# A helical minibinder against the transcriptional regulator PdhR

The starting design is a 67-residue minibinder that lays its second and third helices across a mostly helical surface of PdhR, a transcriptional regulator from a Rhodospirillaceae bacterium. All structures and binding effects described here are computed, and none is measured.

Target sequence: MTETAESKQSAVDPFRQVERATISDTIVAQIRELVTNGTLKPGDRLPSERDLCKRFAVGRTSVREALKPLITMGLLEGRIGSGTYVAAETGQFRKPLEWGLLGDLSGQDDLVEARHMLETNAAYWAALRAEPDNLTAIETTVQGMAESLRQPEHFQEFDANFHFEIARATQNKILFRLINVIRGQIQTWIGERLTLSSDRTEALAEISLNQHREVLAAIISGDGDAARDAMDRHIQTATRDLRGIAK

Starting design: MSELEREREEVIEAFRRLLPAYVEKFGPDSSRTEFAREIFEAFLNSEGADVERGVRRLRYFLRILFE

Predicted starting complex, target first:
């Protein structure tokens, strides 16, 4: 018994006793820091994979494994035949990075609770504060959903835009940013569940569309409490349906 | 009757007058028709709305819907 100092705590995961980062994880962390501290600016071209291998003193596989998640996160952008660049689009780039800084939000119950708090009150404030252009933008997303009942990826895009435009209609930039941070994770969760359960997707889309109409109608009426209640019903139903699909 | 209540009645009357043509254009069971009805019902049944805000928004949406 040479490793008797192993933790007896039940909180320690028996599958994860690696305290060293992989080589690719170390490269990811370094590039992320250079981007977040401004040493690498939006639009900057990274050194080639060959040059990165030299600078990091590593093999090509490790560099490629590091660049892949950075591109997926939206920090970097690959351009075929031209190289790898620091992404210029701050919205996509900032969402994944901010989520990582907030910690692990993979717990579904915590995410549902946060979504409920933020989005029901966003609907309330949108009902009180929406301008004409806000109402038109929200309606456009609902019409897009109605036209996409058999096209789950398009429907999901319009669904994300619906919540996005309600957050914008609150006229509160902090609330808008908080909702955007949460929405990235929610959108991933929704996408995974729709892929798993395509045989019931149209029926769920019709229910969702009707609930989106109820929310928008309440916002148009200018009744904050009605808008909050409609959004609450929508989130509760959407959460239940996603949990049912995952079985 | 207050000026705001008169304005509210005018918007309600306008919606009732224009809805039949909208229903004929898009069909009685269409998504657009169901949505237009739902907007009107939400407006009529609102108990917590600022009346001025609701009237202004319904007027705006009448223009968008019935354009």
């Amino acid at each position: 018994m040479t490793e008797t100092a192993e933790s007896k705590q039940s909180a320690v995961d028996p599958f994860r006793q690696v305290e060293r980062a992989t080589i690719s994880d170390t490269i990811v962390a370094q590039i992320r820091e250079l981007v977040t501290n401004g040493t690498l600016k939006p639009g900057d071209r990274l050194p080639s994979e060959r040059d990165l291998c030299k600078r990091f003193a590593v093999g090509r596989t490790s560099v490629r494994e590091a660049l892949k998640p950075l591109i997926t996160m939206g920090l970097l952008e690959g351009r075929i035949g031209s190289g790898t660049y620091v992404a210029a689009e701050t919205g996509q780039f900032r969402k994944p990075l901010e989520w990582g800084l907030l910690g692990d939000l993979s717990g579904q119950d915590d995410l549902v609770e946060a979504r409920h708090m933020l989005e029901t009150n966003a609907a309330y404030w949108a009902a009180l504060r929406a301008e004409p252009d806000n109402l038109t933008a929200i309606e456009t997303t609902v019409q897009g959903m109605a036209e996409s009942l058999r096209q789950p990826e398009h429907f999901q895009e319009f669904d994300a835009n619906f919540h996005f435009e309600i957050a914008r209609a609150t006229q509160n930039k902090i609330l808008f940013r908080l909702i955007n941070v949460i929405r990235g994770q929610i959108q991933t969760w929704i996408g995974e569940r729709l892929t798993l359960s395509s045989d019931r997707t149209e029926a769920l889309a019709e229910i969702s569309l009707n609930q989106h109409r109820e929310v928008l109608a309440a916002i148009i009426s200018g009744d904050g409490d009605a808008a909050r209640d409609a959004m609450d019903r929508h989130i509760q139903t959407a959460t239940r349906d996603l949990r049912g699909i995952a079985k | 009757m207050s000026e705001l209540e008169r304005e509210r009645e005018e918007v309600i009357e306008a919606f009732r007058r224009l809805l039949p043509a909208y229903v004929e254009k898009f069909g009685p069971d269409s998504s657009r028709t169901e949505f237009a009805r739902e907007i009107f019902e939400a407006f009529l049944n609102s108990e917590g709305a600022d009346v001025e805000r609701g009237v202004r928004r319904l007027r705006y949406f009448l223009r968008i819907l019935f354009e």

On binder helix 2, S31, E34, F35 and E38 gather around target R213, while I39 and A42 rest against target A217. Helix 3 brings R53, R57, Y60 and F61 to a surface running from target L128 and G222 to E139. Every residue numbered above 100 belongs to the target, and the others named here are the binder's.

## The start of helix 3

Round 1 makes the mutation R53Y. The arginine lies against target L128 and G222 and hydrogen-bonds to the G222 backbone. The change is predicted to diminish binding, so R53 stays. The variant cannot be placed reliably, but tyrosine may be a poor substitute for a long, flexible hydrogen-bond donor.

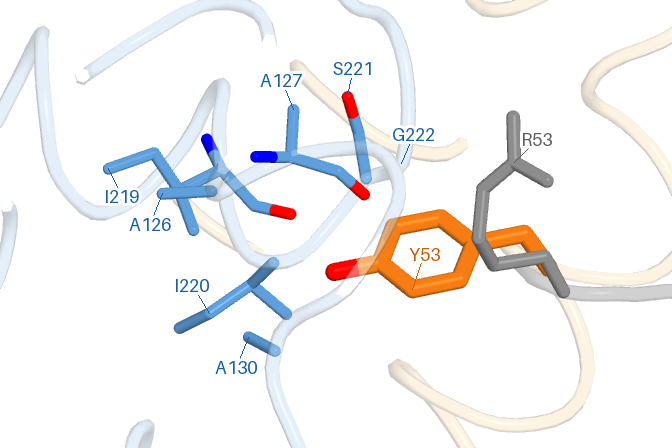
R53Y overlaid on the earlier pose, with the old side chain gray, the new one orange and target residues, including A127, I220 and G222, blue. The close-ups each come from a single predicted structure, whose polar contacts are dashed; some don't hold up in repeat predictions, and the text doesn't count them.

Round 2 tries D50Y, where the aspartate only grazes target G222. The mutation is predicted to be neutral and is not kept. The variant's placement is uncertain, leaving no contacts to interpret.

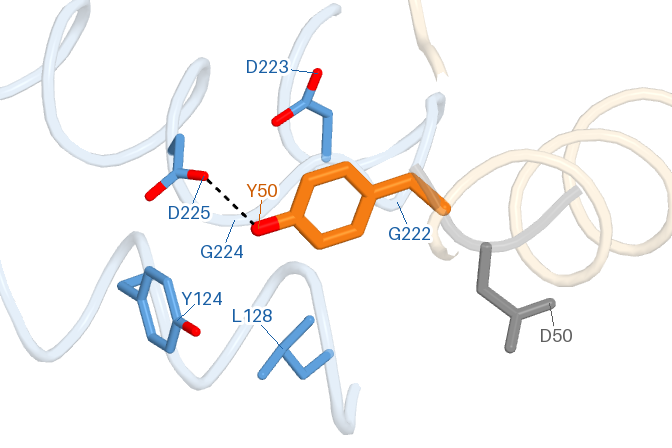
D50Y near target L128, G222 and D223.

## Along the face of helix 3

Round 3 pairs R57N with F61M. R57 hydrogen-bonds to the backbone of target A127, A130 and I219 and touches L135 and I220, while F61 rests on E139 and I220. The pair is predicted to stabilize the complex greatly, and this becomes the best design so far.

N57 still touches L135 and I220 and now bonds to the I220 backbone, and M61 keeps the phenylalanine's partners. Binder R53 moves its hydrogen bond from G222 to the L128 backbone, the E47 backbone bonds to D223, and E34 loses its salt bridge to R213. Less bulky side chains may let the helix settle better around I220, though neither mutation can be credited alone.

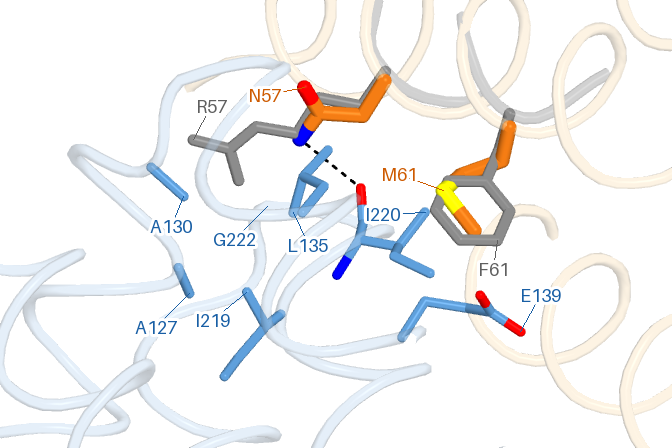
R57N and F61M with target L135, E139 and I220.

Round 4 combines R53Y, Y60L and I64N. At this stage R53 bonds to the backbone of target L128 and A130. Y60 leans on P132 and L135 and bonds to T136 and the P132 backbone, while I64 just brushes T136. The predicted effect is strongly negative, and all three are dropped. No dependable pose emerges. Leucine cannot make the tyrosine's side-chain hydrogen bonds, which may add to the cost already seen for R53Y.

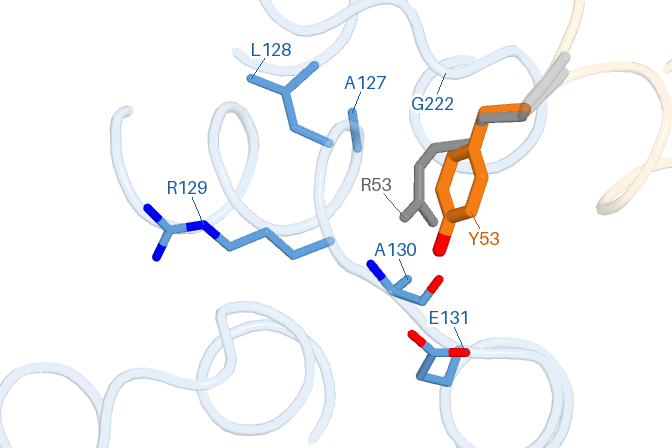
R53Y overlaid on the earlier pose beside target L128, R129 and A130.

Round 5 introduces R53E and N57F, replacing the arginine that bonds to target L128 and A130 and the asparagine that bonds to I220. The variant is predicted to bind far more weakly and is set aside. Its position on the target is unclear, but neither new side chain can donate a hydrogen bond to a backbone carbonyl, a plausible reason for the loss.

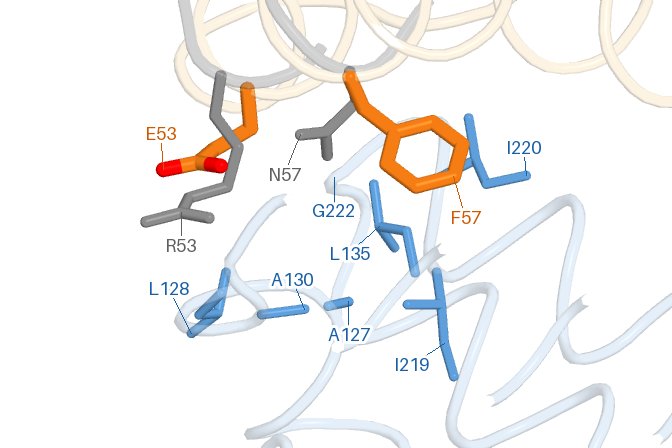
R53E and N57F overlaid on the earlier pose, with target L128, A130, L135 and I220.

In round 6, Y60H changes the tyrosine that contacts target P132, L135 and T136. This is predicted to boost binding and is carried forward. Histidine keeps the hydrogen bonds to T136 and the P132 backbone and still lies against the proline. Elsewhere, the binder's G48 backbone bonds to D223, A49 meets G222, and I64 settles onto T136. A smaller polar ring probably does the same job while letting its neighbors approach.

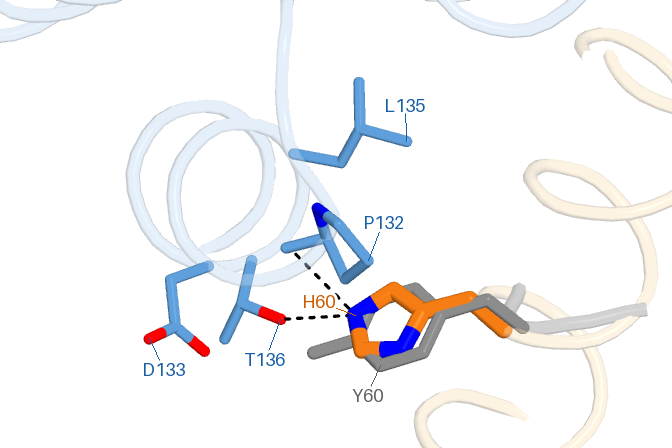
Y60H beside target P132, L135 and T136.

## The two ends of helix 3

Round 7 brings together F40L, D50A and I64Y. F40, on helix 2, has no lasting contact with the target, D50 skims G222, and I64 sits on T136. The set is predicted to be beneficial, and all three join the best design so far.

Y64 lies against T136 and E139 and hydrogen-bonds to E139 and T140. A50 touches D223, L40 still has no steady partner, and R53 regains its bond to G222, although the recent G48 and A49 contacts disappear. The gain could come from the tyrosine's polar reach or from removing a negative charge near D223, and this round does not separate them.

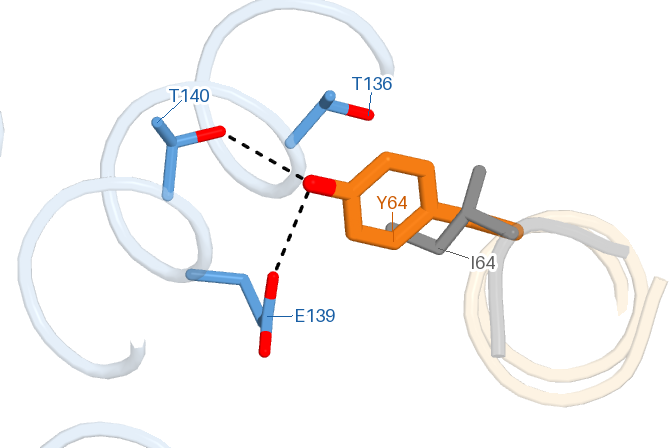
I64Y with target T136, E139 and T140.

Round 8 tests L65F on a leucine that touches target E139. The mutation is predicted to destabilize the complex, so L65 remains. Phenylalanine touches the same glutamate, and the contacts do not explain the difference.

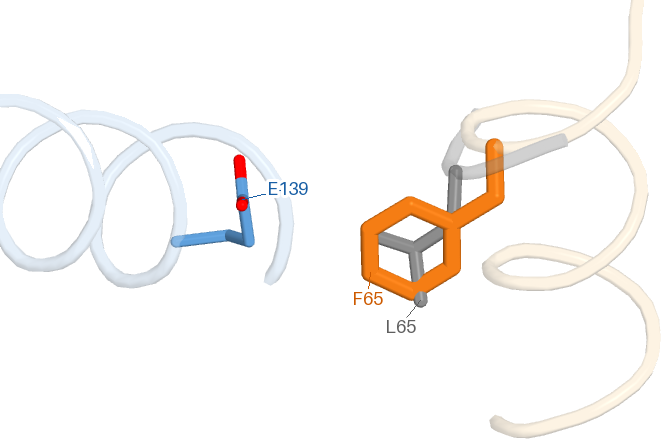
L65F next to target E139.

Round 9 makes R53W, with the arginine again lying along target L128 and bonding to the G222 backbone. It is predicted to be strongly deleterious and is not kept. The variant has no trustworthy pose. Tryptophan can donate a hydrogen bond, but its rigid ring probably cannot reach the backbone as arginine does.

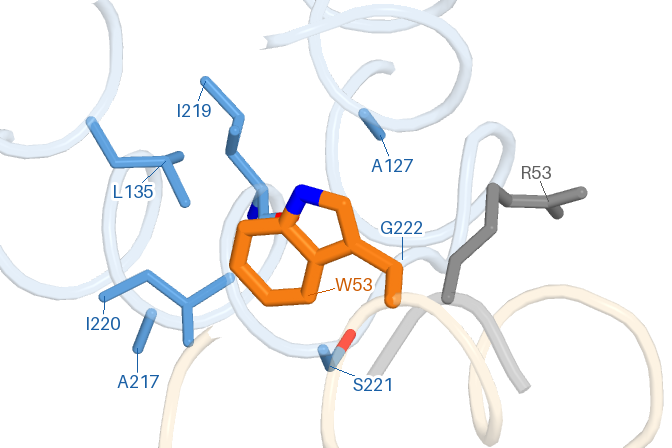
R53W overlaid on the earlier pose near target A127, I220 and G222.

## Helix 2 and the neighboring helix 3

Round 10 turns to F35L, where the phenylalanine rests against target R213 and L216. The variant is predicted to bind more tightly and becomes the best design so far. Leucine keeps both partners and adds E139. Binder E38 trades a close approach to the negative charge of E214 for a hydrogen bond to its backbone, while M61 loses E139 and Y64 loses its bond to T140. The smaller side chain may let helix 2 sit more comfortably.

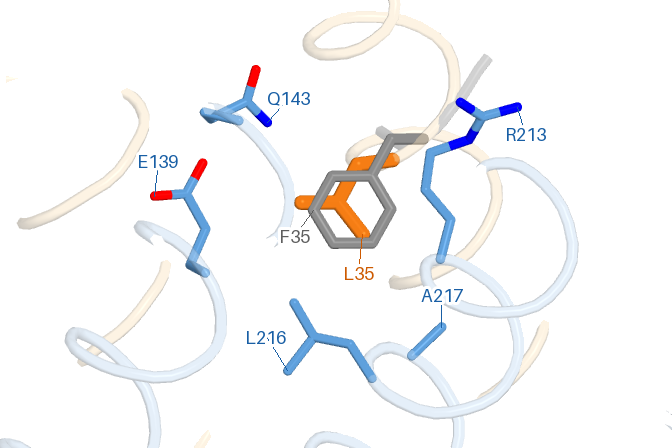
F35L among target E139, R213 and L216.

Round 11 tries E38Y. The glutamate forms a salt bridge with target R213 and bonds to the E214 backbone. The predicted effect is negative, and E38 stays. Tyrosine touches both residues but makes neither polar interaction, and binder H60 loses its bond to T136. New hydrogen bonds elsewhere, including one from S31 to Q143, apparently do not compensate.

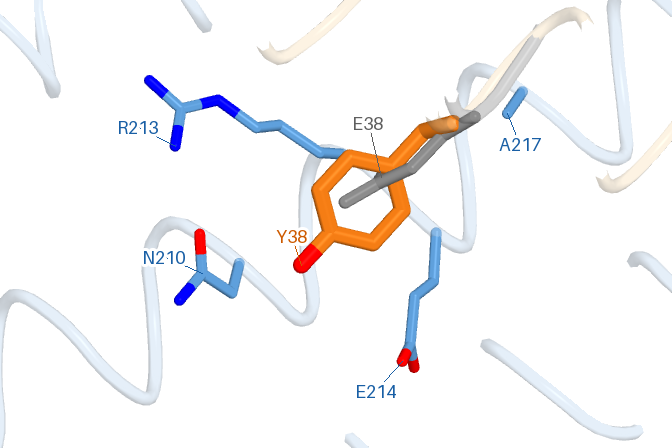
E38Y with target R213, E214 and A217.

Round 12 makes R53E alone, reversing the charge of the residue that contacts target L128 and the G222 backbone. This is predicted to diminish binding sharply, so the arginine is retained. Although the variant cannot be positioned with confidence, the result fits a need for a donor here, since a carboxylate pairs poorly with backbone carbonyls.

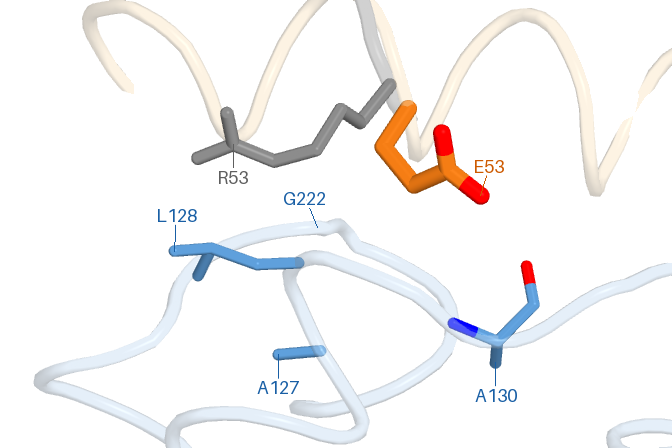
R53E overlaid on the earlier pose beside target A127, L128, A130 and G222.

Round 13 combines E38A, R53I and L58E. E38 engages target R213 and E214, R53 bonds to G222, and L58 lightly touches I220. Together they are predicted to destabilize the complex severely, and none is kept. A38 hardly reaches R213, I53 touches L128 and G222 without a hydrogen bond, and E58 puts a charge against hydrophobic I220. Any of these could contribute.

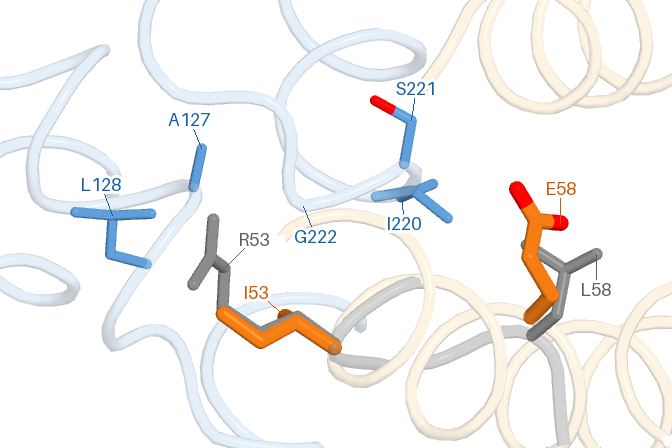
R53I and L58E with target L128, I220 and G222.

Round 14 pairs L35I with S46Q. L35 sits among target E139, R213 and L216, while S46, in the loop after helix 2, grazes S221 and D223. The variant is predicted to bind much more weakly and is dropped. I35 leaves L216 and picks up V142 and Q143, and Q46 bonds to the S221 backbone. E38 loses both its salt bridge and its hydrogen bond. Isoleucine branches closer to the backbone than leucine and may shift helix 2, though the loop mutation could also be responsible.

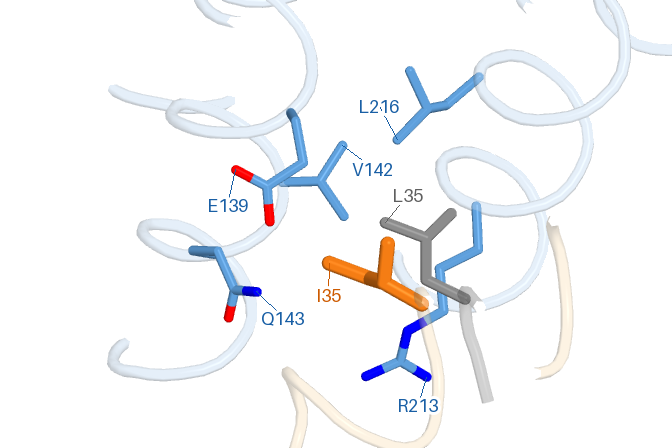
L35I with target E139, V142, Q143, R213 and L216.

Round 15 makes L35Y, A50L and L65M. L35 contacts target E139, R213 and L216, A50 touches D223, and L65 only skims E139. The combination is predicted to be highly deleterious and is not adopted. Y35 hydrogen-bonds to E139 but gives up L216, L50 touches G222 and D223, and M65 has no steady partner. Binder R53 gains backbone bonds, but R32 loses Q143, E34 loses R213, and the E38 salt bridge breaks. The larger ring may displace helix 2, although its effect is not isolated.

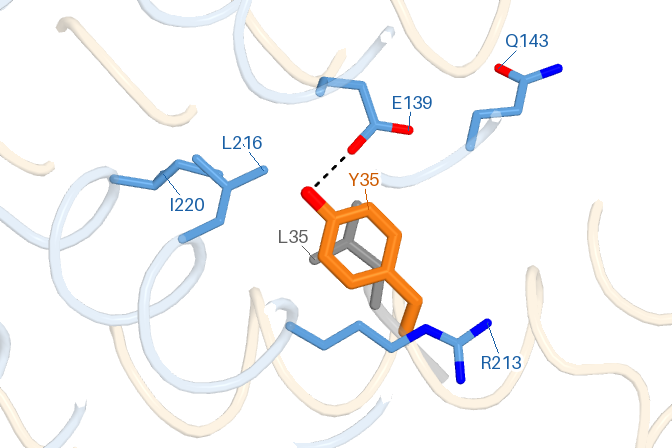
L35Y beside target E139, R213 and L216.

## The whole interface

The best design overall comes from round 10 and carries F35L, F40L, D50A, R57N, Y60H, F61M and I64Y. It is predicted to bind far more tightly than the starting design, and its interface is modelled with confidence.

Final design: MSELEREREEVIEAFRRLLPAYVEKFGPDSSRTELAREILEAFLNSEGAAVERGVRNLRHMLRYLFE

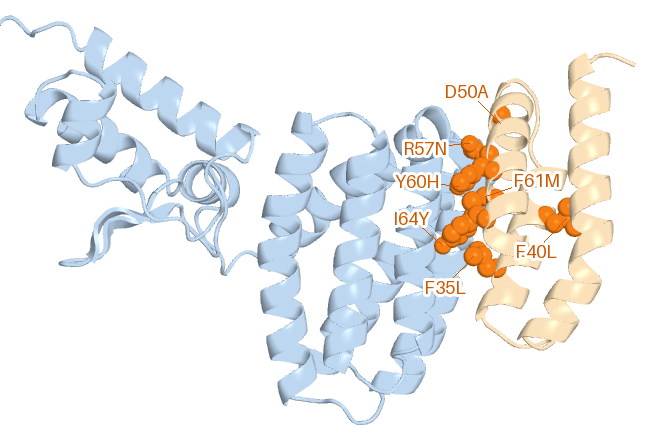
The final complex, with the target pale blue, the binder pale orange and side chains that differ from the start shown as orange spheres.

On helix 3, the predictions favor side chains that can hydrogen-bond to the target's backbone: arginine at 53 for G222, asparagine at 57 for I220, and histidine at 60 for P132, with a further bond to T136. Nonpolar I39, A42 and M61 cover the hydrophobic patch formed by target L135, A217 and I220. A small residue at 50 and a tyrosine at 64 reaching E139 also appear suitable, though they, like N57 and M61, were introduced only in combinations. On helix 2, the predictions favor leucine at 35 against target L216 and glutamate at 38 paired with R213.

They argue against aromatic or acidic replacements for R53, tyrosine at 38 and phenylalanine at 65. Less certainly, since the evidence comes from combined mutations, they also disfavor isoleucine or tyrosine at 35, a charge at 58, and nonpolar side chains that remove the polar contacts at 38, 53, 57 or 60.